# Exploring substitutions in a nanobody against a YciI family protein

The target, a YciI family protein from Nevskia: MKHFLVESTYLVPLATLETVRGAHRVYLQAGIDQGMVLCAGPQASGVGGVILVRGDSQETIEAFFASDPYVREGFARYRYVEFKPVLHAPLLADWTGAA

The starting nanobody, numbered sequentially along the chain: QVQLQESGGGLVQAGGSLRLSCAASGSISNILDSGWYRQAPGKEREFVAGISRRGYIGYADSVKGRFTISRDNAKNTVYLQMNSLKPEDTAVYYCAVLKPIRLSRSGFPVGFEYYWGQGTQVTVSS

Modelled complex:
Amino acid sequence: MKHFLVESTYLVPLATLETVRGAHRVYLQAGIDQGMVLCAGPQASGVGGVILVRGDSQETIEAFFASDPYVREGFARYRYVEFKPVLHAPLLADWTGAA
Amino acid sequence: QVQLQESGGGLVQAGGSLRLSCAASGSISNILDSGWYRQAPGKEREFVAGISRRGYIGYADSVKGRFTISRDNAKNTVYLQMNSLKPEDTAVYYCAVLKPIRLSRSGFPVGFEYYWGQGTQVTVSS
Repeated sequence: MKHFLVESTYLVPLATLETVRGAHRVYLQAGIDQGMVLCAGPQASGVGGVILVRGDSQETIEAFFASDPYVREGFARYRYVEFKPVLHAPLLADWTGAA
Repeated sequence: QVQLQESGGGLVQAGGSLRLSCAASGSISNILDSGWYRQAPGKEREFVAGISRRGYIGYADSVKGRFTISRDNAKNTVYLQMNSLKPEDTAVYYCAVLKPIRLSRSGFPVGFEYYWGQGTQVTVSS
């Protein structure tokens, strides 16, 4: 089990991004429902978003995001930072991959 | 394989209403998302409304307040209630579901794919 911080950078104005933001959020909810995505949200700066996600490999996570409306439309570029969650709140024990 | 059967399209005057239905059958146990997309002549297919497995709902901004997506789990059917229709809503409407391609040994999806219905025409006259 591998864990990633995924940082998106918006490549289009906010008004254009908003045309697919509903679809994007429904898509991420599928990731949450499958236990892959822990949480996601826009950066306070407004330049992109942050997504915490887990899976078997970066290739698997990239395949998941290939169908994300932001990526499909070319409205955002994603970069992937793998990390090991060696410290975590007890509430997150199951997601951080102790099993 | 999952099969999607759409119904409810047709011709309606502006301001009118239609209700689209999408019945899913076959391999349905692992559907993650269900939703509606549309494609007008000469335009790309665009998102209209979606509902996740746990019931999170999203809409395109152009349809918010006019369209309502809902689901009947007993019938494996997703609906799109379209009110206050405008000529700009004229398009072929497609039902879509998101499914994992397969699961890994740990039970996580190794990839995702959309499955599409054949579409139903909605025409809104002025």

All structures here are computed, as is every judgement of how a change affects binding; nothing is measured.

## Ser52→Leu/Arg53→His/Tyr56→Arg

What's the verdict on Ser52→Leu/Arg53→His/Tyr56→Arg in the nanobody?

Prediction: Unfavourable, with much weaker binding.

In the starting design's CDR2, Ser52 rests on target Gln29, Arg53 makes little contact, and Tyr56 covers target Arg25, Val26 and Gln29. The variant has no reliable pose, perhaps because Arg56 brings positive charge toward target Arg25. The starting design remains the current lead.

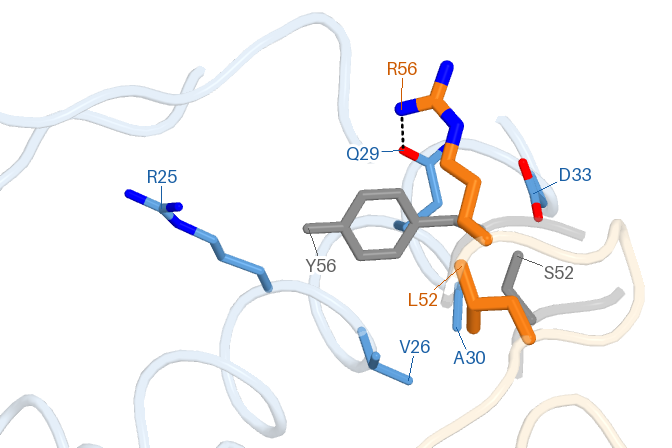
Ser52→Leu/Tyr56→Arg near target Arg25, Val26 and Gln29, with old side chains gray, new ones orange and target residues blue. Each close-up shows one of several predicted models, with close polar atoms joined by dashes; the text counts only contacts that most of the models share.

## Phe108→Lys/Phe112→His/Tyr114→Val

Is Phe108→Lys/Phe112→His/Tyr114→Val a stronger or weaker binder than the current lead?

Prediction: A far weaker one.

These CDR3 aromatics lie against the target: Phe108 on Met1 and Arg54, Phe112 on Met36 and Phe64, and Tyr114 on Tyr27. Polar or smaller replacements plausibly sacrifice that packing, and no convincing complex emerges.

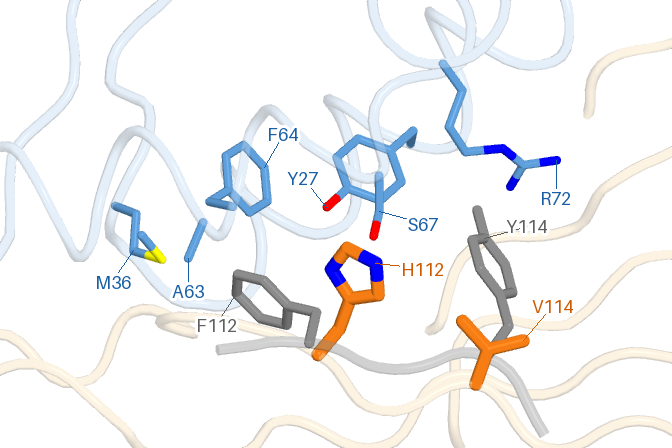
Phe112→His/Tyr114→Val, overlaid on the earlier pose, near target Tyr27, Met36 and Phe64.

## Gly50→Leu/Arg54→Thr/Tyr56→Arg

Does Gly50→Leu/Arg54→Thr/Tyr56→Arg bind more or less avidly than the current lead?

Prediction: Much less avidly.

Threonine cannot reproduce the salt bridge from binder Arg54 to target Asp33. The Tyr56 ring also goes, and leucine adds bulk where Gly50 grazes target Val26. With the pose uncertain, any of these could be responsible.

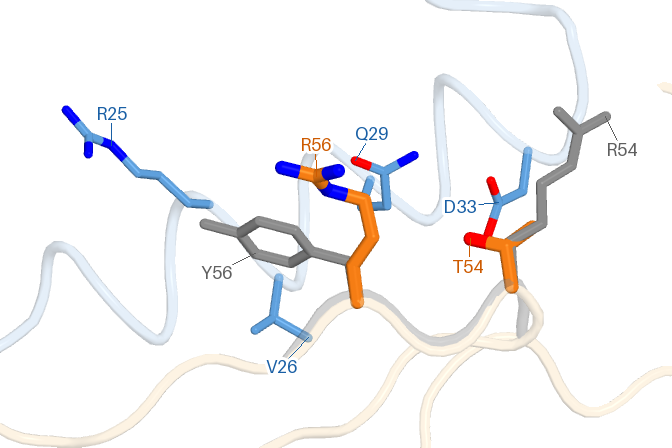
Arg54→Thr/Tyr56→Arg, overlaid on the earlier pose, near target Val26, Gln29 and Asp33.

## Gly50→Leu/Leu98→Asp/Ser104→Ile

What does Gly50→Leu/Leu98→Asp/Ser104→Ile do to affinity?

Prediction: Lowers it sharply.

Binder Leu98 packs against target Tyr27, where a charge would probably be costly to bury. Isoleucine also lacks the hydroxyl with which Ser104 hydrogen-bonds to target Asp56. The variant cannot be placed with confidence.

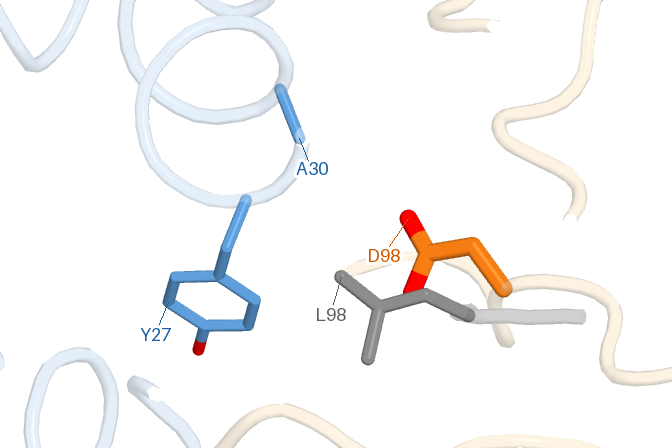
Leu98→Asp, overlaid on the earlier pose, beside target Tyr27 and Ala30.

## Arg53→Val/Tyr56→Gln/Ser106→Lys

Would Arg53→Val/Tyr56→Gln/Ser106→Lys bind better or worse than the current lead?

Prediction: Far worse.

Binder Ser106 also hydrogen-bonds to target Asp56. Lysine offers a complementary charge but may be too long, while glutamine lacks Tyr56's broad packing face. No dependable pose is available to check either idea.

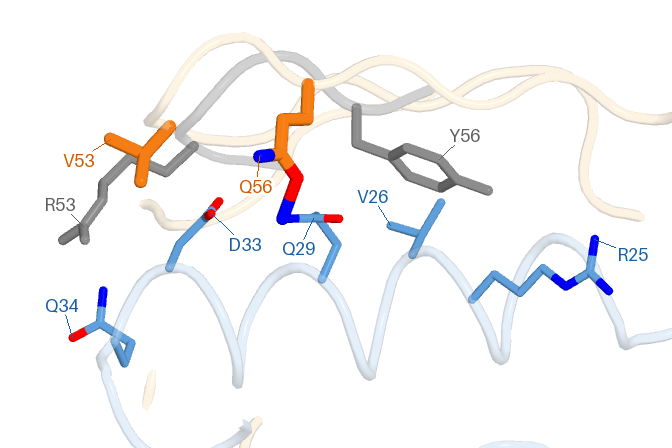
Arg53→Val/Tyr56→Gln near target Val26, Gln29, Asp33 and Gln34.

## Arg54→Trp/Gly58→Lys

A basic question: what does Arg54→Trp/Gly58→Lys do to affinity?

Prediction: Reduces it greatly.

Tryptophan removes the charge that pairs with target Asp33, and lysine may crowd the spot where Gly58 skims target Gly22 and Val26. The binding geometry becomes uncertain.

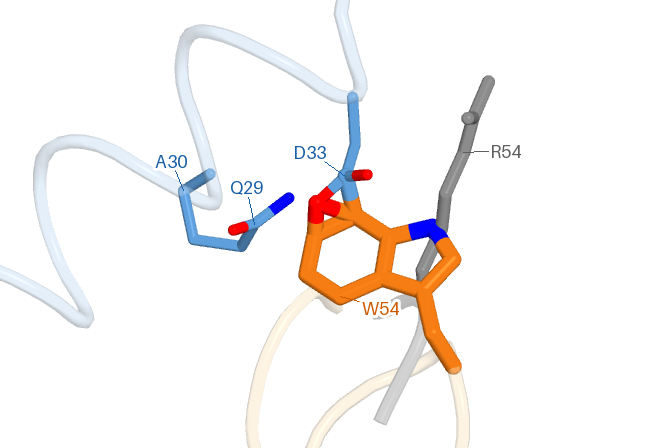
Arg54→Trp near target Gln29, Ala30 and Asp33.

## Ile51→Leu/Leu98→Met

What's the verdict on Ile51→Leu/Leu98→Met?

Prediction: Neutral, with binding about the same.

Binder position 51 still only brushes target Val26, and Met98 meets target Tyr27 as leucine does. Similar hydrophobic side chains appear tolerated here, but neither is carried forward.

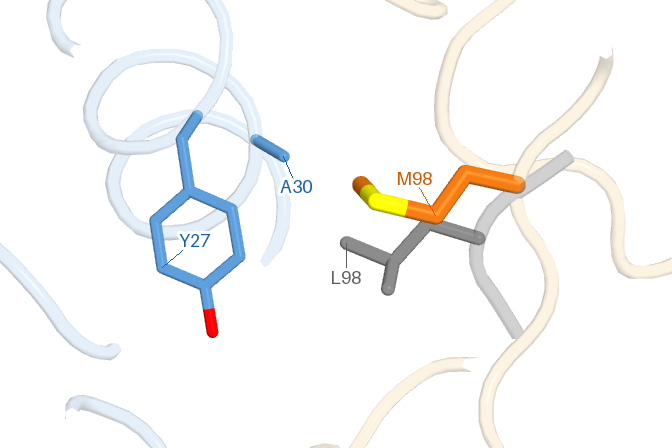
Leu98→Met beside target Tyr27 and Ala30.

## Ser52→Thr/Phe112→Ile

Which describes Ser52→Thr/Phe112→Ile: stronger or weaker than the current lead?

Prediction: A much stronger binder.

Thr52 keeps serine's contact with target Gln29, adds Val26 and Ala30, and hydrogen-bonds to target Asp33. Its extra methyl seems to suit this partly nonpolar helix face. Ile112 trades target Met36 for Tyr27 and Ser67, keeps Phe64, and makes a backbone hydrogen bond to Ser67.

Binder Arg105 and Ser106 gain backbone hydrogen bonds to target Asp56, although binder Arg54 loses its salt bridge. The two substitutions share the credit, and this variant becomes the current lead.

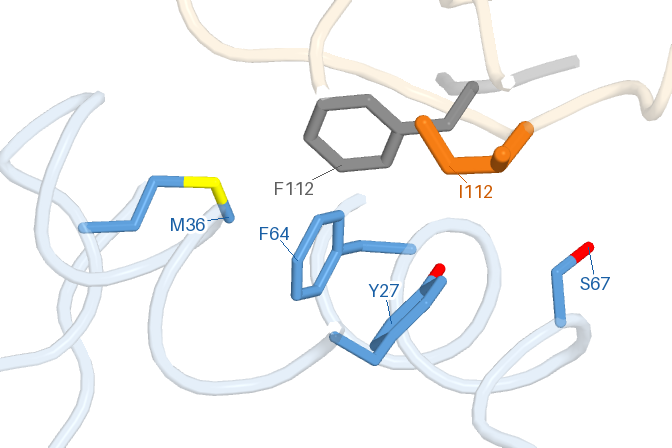
Phe112→Ile among target Tyr27, Met36, Phe64 and Ser67.

## Arg54→Asn/Ser104→Asp/Phe108→His

Does Arg54→Asn/Ser104→Asp/Phe108→His bind more or less avidly than the current lead?

Prediction: Far less avidly.

Asp104 replaces a hydrogen bond to target Asp56 with likely charge repulsion, and Ser106's bonds to that residue vanish too. Asn54 loses the backbone hydrogen bond to target Asp33. His108 gains a bond to the target's Gln34 backbone but leaves Met1 and Gly55.

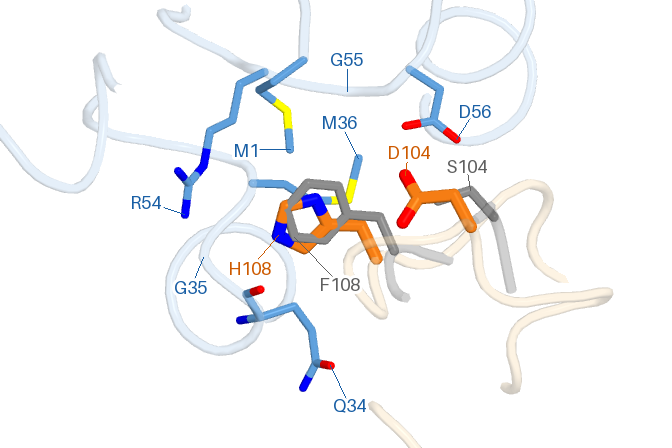
Ser104→Asp/Phe108→His near target Met1, Gln34, Met36 and Asp56.

## Ile112→Phe/Tyr114→Phe

How does Ile112→Phe/Tyr114→Phe affect affinity?

Prediction: Lowers it substantially.

Phe112 keeps the backbone hydrogen bond to target Ser67 but no longer packs against it. Without its hydroxyl, binder residue 114 slips from packing on target Arg72 to scarcely reaching it. Both may loosen this end of CDR3.

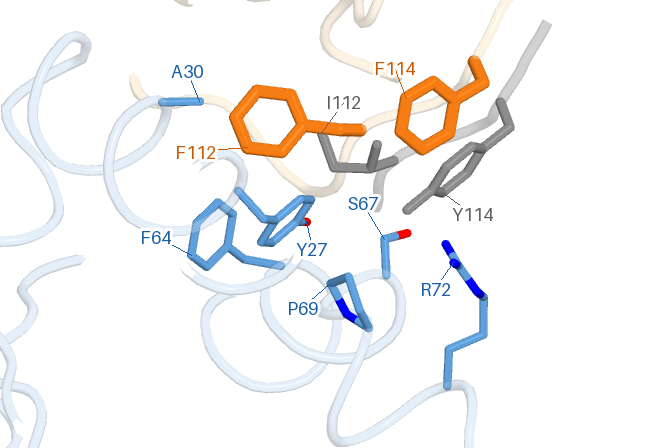
Ile112→Phe/Tyr114→Phe near target Tyr27, Phe64, Ser67 and Arg72.

## Arg54→Pro/Ser106→Ile/Gly111→His

Would Arg54→Pro/Ser106→Ile/Gly111→His bind better or worse than the current lead?

Prediction: Much worse.

Proline constrains a backbone that hydrogen-bonds to target Asp33, isoleucine removes a hydroxyl facing target Asp56, and histidine adds bulk near target Ala63 and Phe64. Without a credible pose, these remain possible explanations.

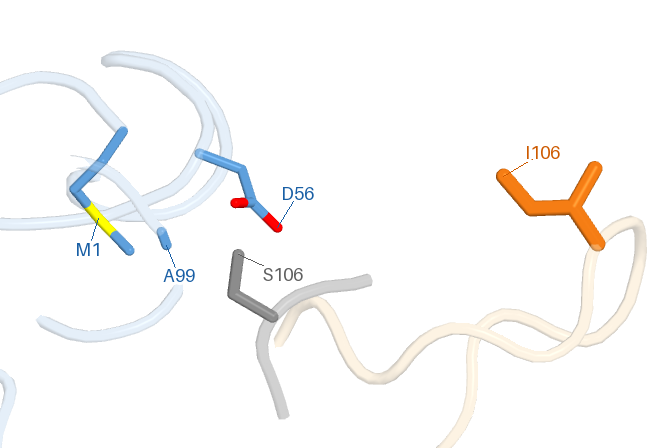
Ser106→Ile, overlaid on the earlier pose, near target Met1 and Asp56.

## Tyr56→Asn/Ile112→Phe

Put simply, what does Tyr56→Asn/Ile112→Phe do to affinity?

Prediction: Reduces it markedly.

Asn56 gains a hydrogen bond to target Asp33 but gives up tyrosine's contact with Val26. Phe112 again loses packing on target Ser67. The new polar bond apparently cannot offset these losses, along with the backbone bonds that binder Arg54 and Arg105 surrender.

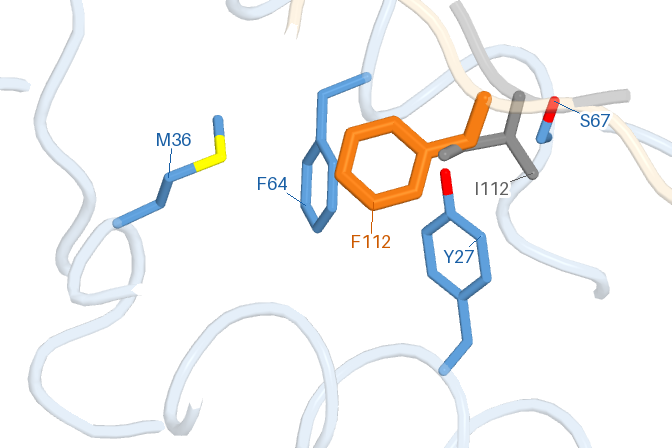
Ile112→Phe among target Tyr27, Phe64 and Ser67.

## Thr52→Glu/Phe108→Ile/Tyr114→Pro

What's the verdict on Thr52→Glu/Phe108→Ile/Tyr114→Pro?

Prediction: Unfavourable, with far weaker binding.

Glutamate puts negative charge where Thr52 bonds to target Asp33. The other substitutions remove the rings lying on the target's Met1/Met36 patch and Arg72. All could contribute, and no trustworthy pose remains.

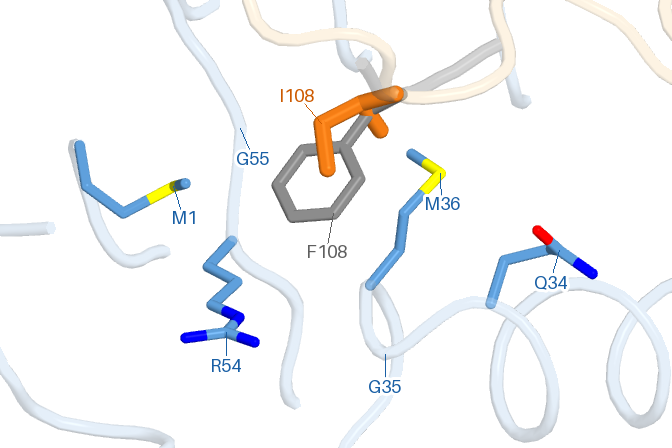
Phe108→Ile near target Met1, Gly35, Met36 and Arg54.

## Gly58→Trp/Ser104→Lys

Is Gly58→Trp/Ser104→Lys a stronger or weaker binder than the current lead?

Prediction: A much weaker one.

Tryptophan may not fit where Gly58 skims target Val26. Lysine could in principle pair with target Asp56, Ser104's partner, but the variant yields no convincing complex.

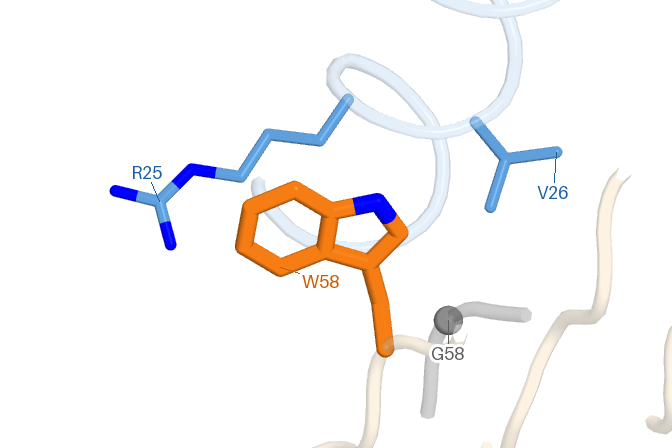
Gly58→Trp beside target Arg25 and Val26.

## Tyr56→Phe/Phe108→Met/Ile112→Leu

Does Tyr56→Phe/Phe108→Met/Ile112→Leu bind more or less avidly than the current lead?

Prediction: Much less avidly.

Phe56 preserves contact with target Val26 and Gln29. Met108, however, holds only target Met1 and Met36, losing Gly35, Arg54 and Gly55, and Leu112 stops packing on target Ser67. Shape seems to matter as well as hydrophobicity.

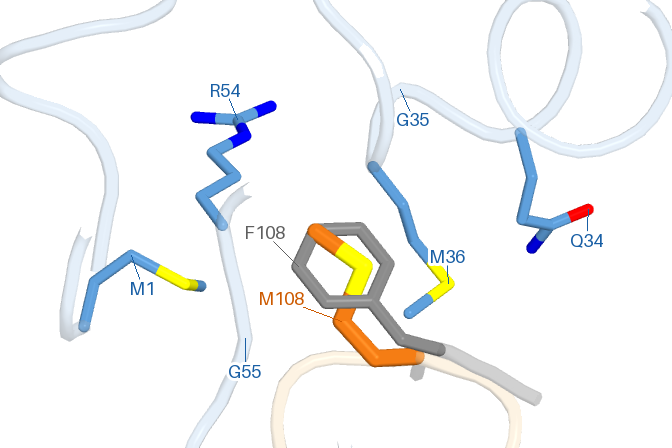
Phe108→Met near target Met1, Gly35, Met36, Arg54 and Gly55.

## Leu32→Phe/Asp33→Leu/Pro109→Tyr

What does Leu32→Phe/Asp33→Leu/Pro109→Tyr do to affinity?

Prediction: Raises it.

In CDR1, Phe32 reaches target Tyr27, Ala30 and Phe64, where leucine meets only Gln34. Leu33 replaces a charge beside target Val26 and adds contact with Tyr27. Both plausibly suit this hydrophobic patch. Tyr109 exchanges proline's packing on target Gln34, Met36 and Phe64 for a backbone hydrogen bond to Gln34.

Elsewhere, binder Glu46 and Phe47 engage target Thr19, binder Arg102 forms a salt bridge with target Glu59, and the framework sheds close approaches between like charges. All three substitutions enter the current lead, their separate effects unknown.

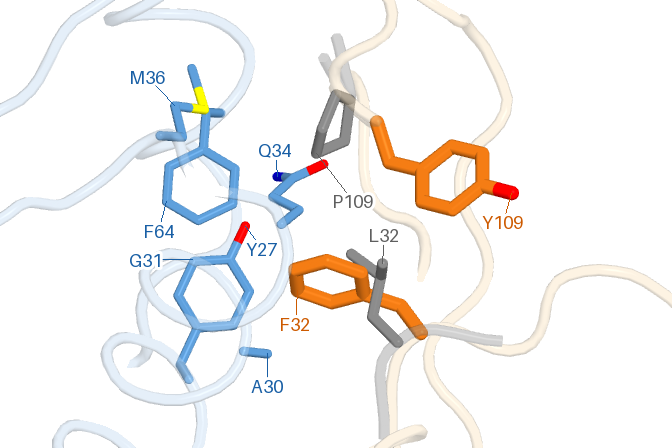
Leu32→Phe/Pro109→Tyr near target Tyr27, Ala30, Gln34 and Phe64.

## Phe32→Met/Tyr56→Leu/Tyr114→His

Would Phe32→Met/Tyr56→Leu/Tyr114→His bind better or worse than the current lead?

Prediction: Worse.

Met32 retains only target Ala30, and Leu56 only target Gln29. His114 hydrogen-bonds to target Arg72 but loses tyrosine's packing there and its contacts with Ser67. The larger rings seem to cover these surfaces better.

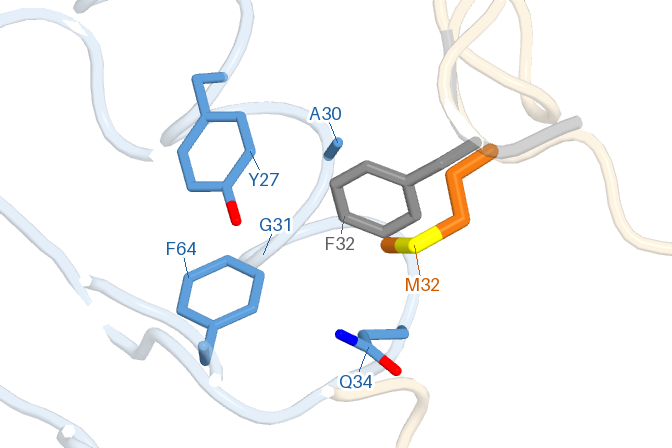
Phe32→Met near target Tyr27, Ala30 and Phe64.

## Phe108→Trp/Tyr114→Trp

In plain terms, what does Phe108→Trp/Tyr114→Trp do to affinity?

Prediction: Reduces it greatly.

Both tryptophans keep their predecessors' contacts. Trp108 adds a hydrogen bond to the target's Gln34 backbone, and Trp114 reaches target Pro69. Binder Val110 loses target Phe64, but the contacts do not explain so large a drop.

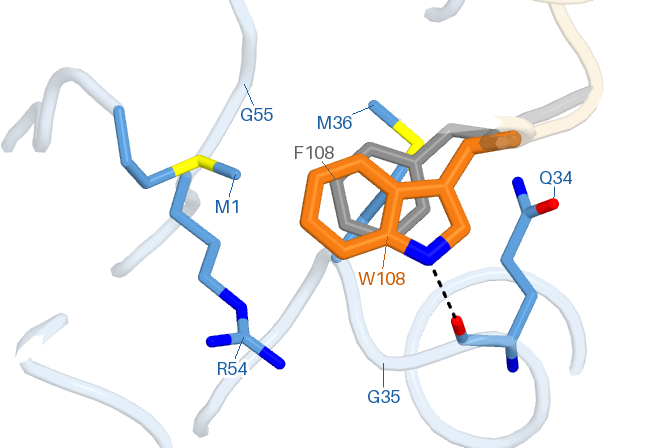
Phe108→Trp near target Met1, Gln34, Met36 and Arg54.

## What this target wants from a binder

The best design carries Leu32→Phe/Asp33→Leu/Ser52→Thr/Pro109→Tyr/Phe112→Ile. It has a confidently modelled interface and is predicted to bind far better than the start.

Its sequence: QVQLQESGGGLVQAGGSLRLSCAASGSISNIFLSGWYRQAPGKEREFVAGITRRGYIGYADSVKGRFTISRDNAKNTVYLQMNSLKPEDTAVYYCAVLKPIRLSRSGFYVGIEYYWGQGTQVTVSS

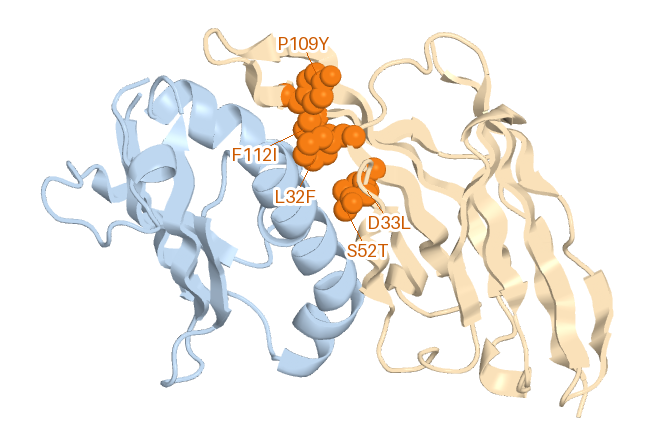
The final complex, with the target pale blue, the binder pale orange and side chains that differ from the start as orange spheres.

Because substitutions come in groups, each positional preference is an inference. The predictions favour hydrophobic cover for the target's Val26, Tyr27, Ala30 and Phe64, supplied by binder Phe32, Leu33, Tyr56 and a leucine or methionine at 98. In CDR3, they favour Phe108's flat ring on the target's Met1/Met36 patch, branched Ile112 against target Tyr27 and Ser67, and Tyr114 beside target Ser67 and Arg72.

Near the target's acids, they favour small hydroxyl side chains: Thr52 at target Asp33, and serines at 104 and 106 near target Asp56. Binder Arg54 is worth keeping even without its salt bridge, since every variant replacing it fares much worse.

The predictions argue against acids facing those aspartates, charge at binder position 98, and bulk in place of binder Gly50, Gly58 or Gly111. They also discourage both shrinking and enlarging the rings at binder positions 108 and 114, even when the change adds contacts.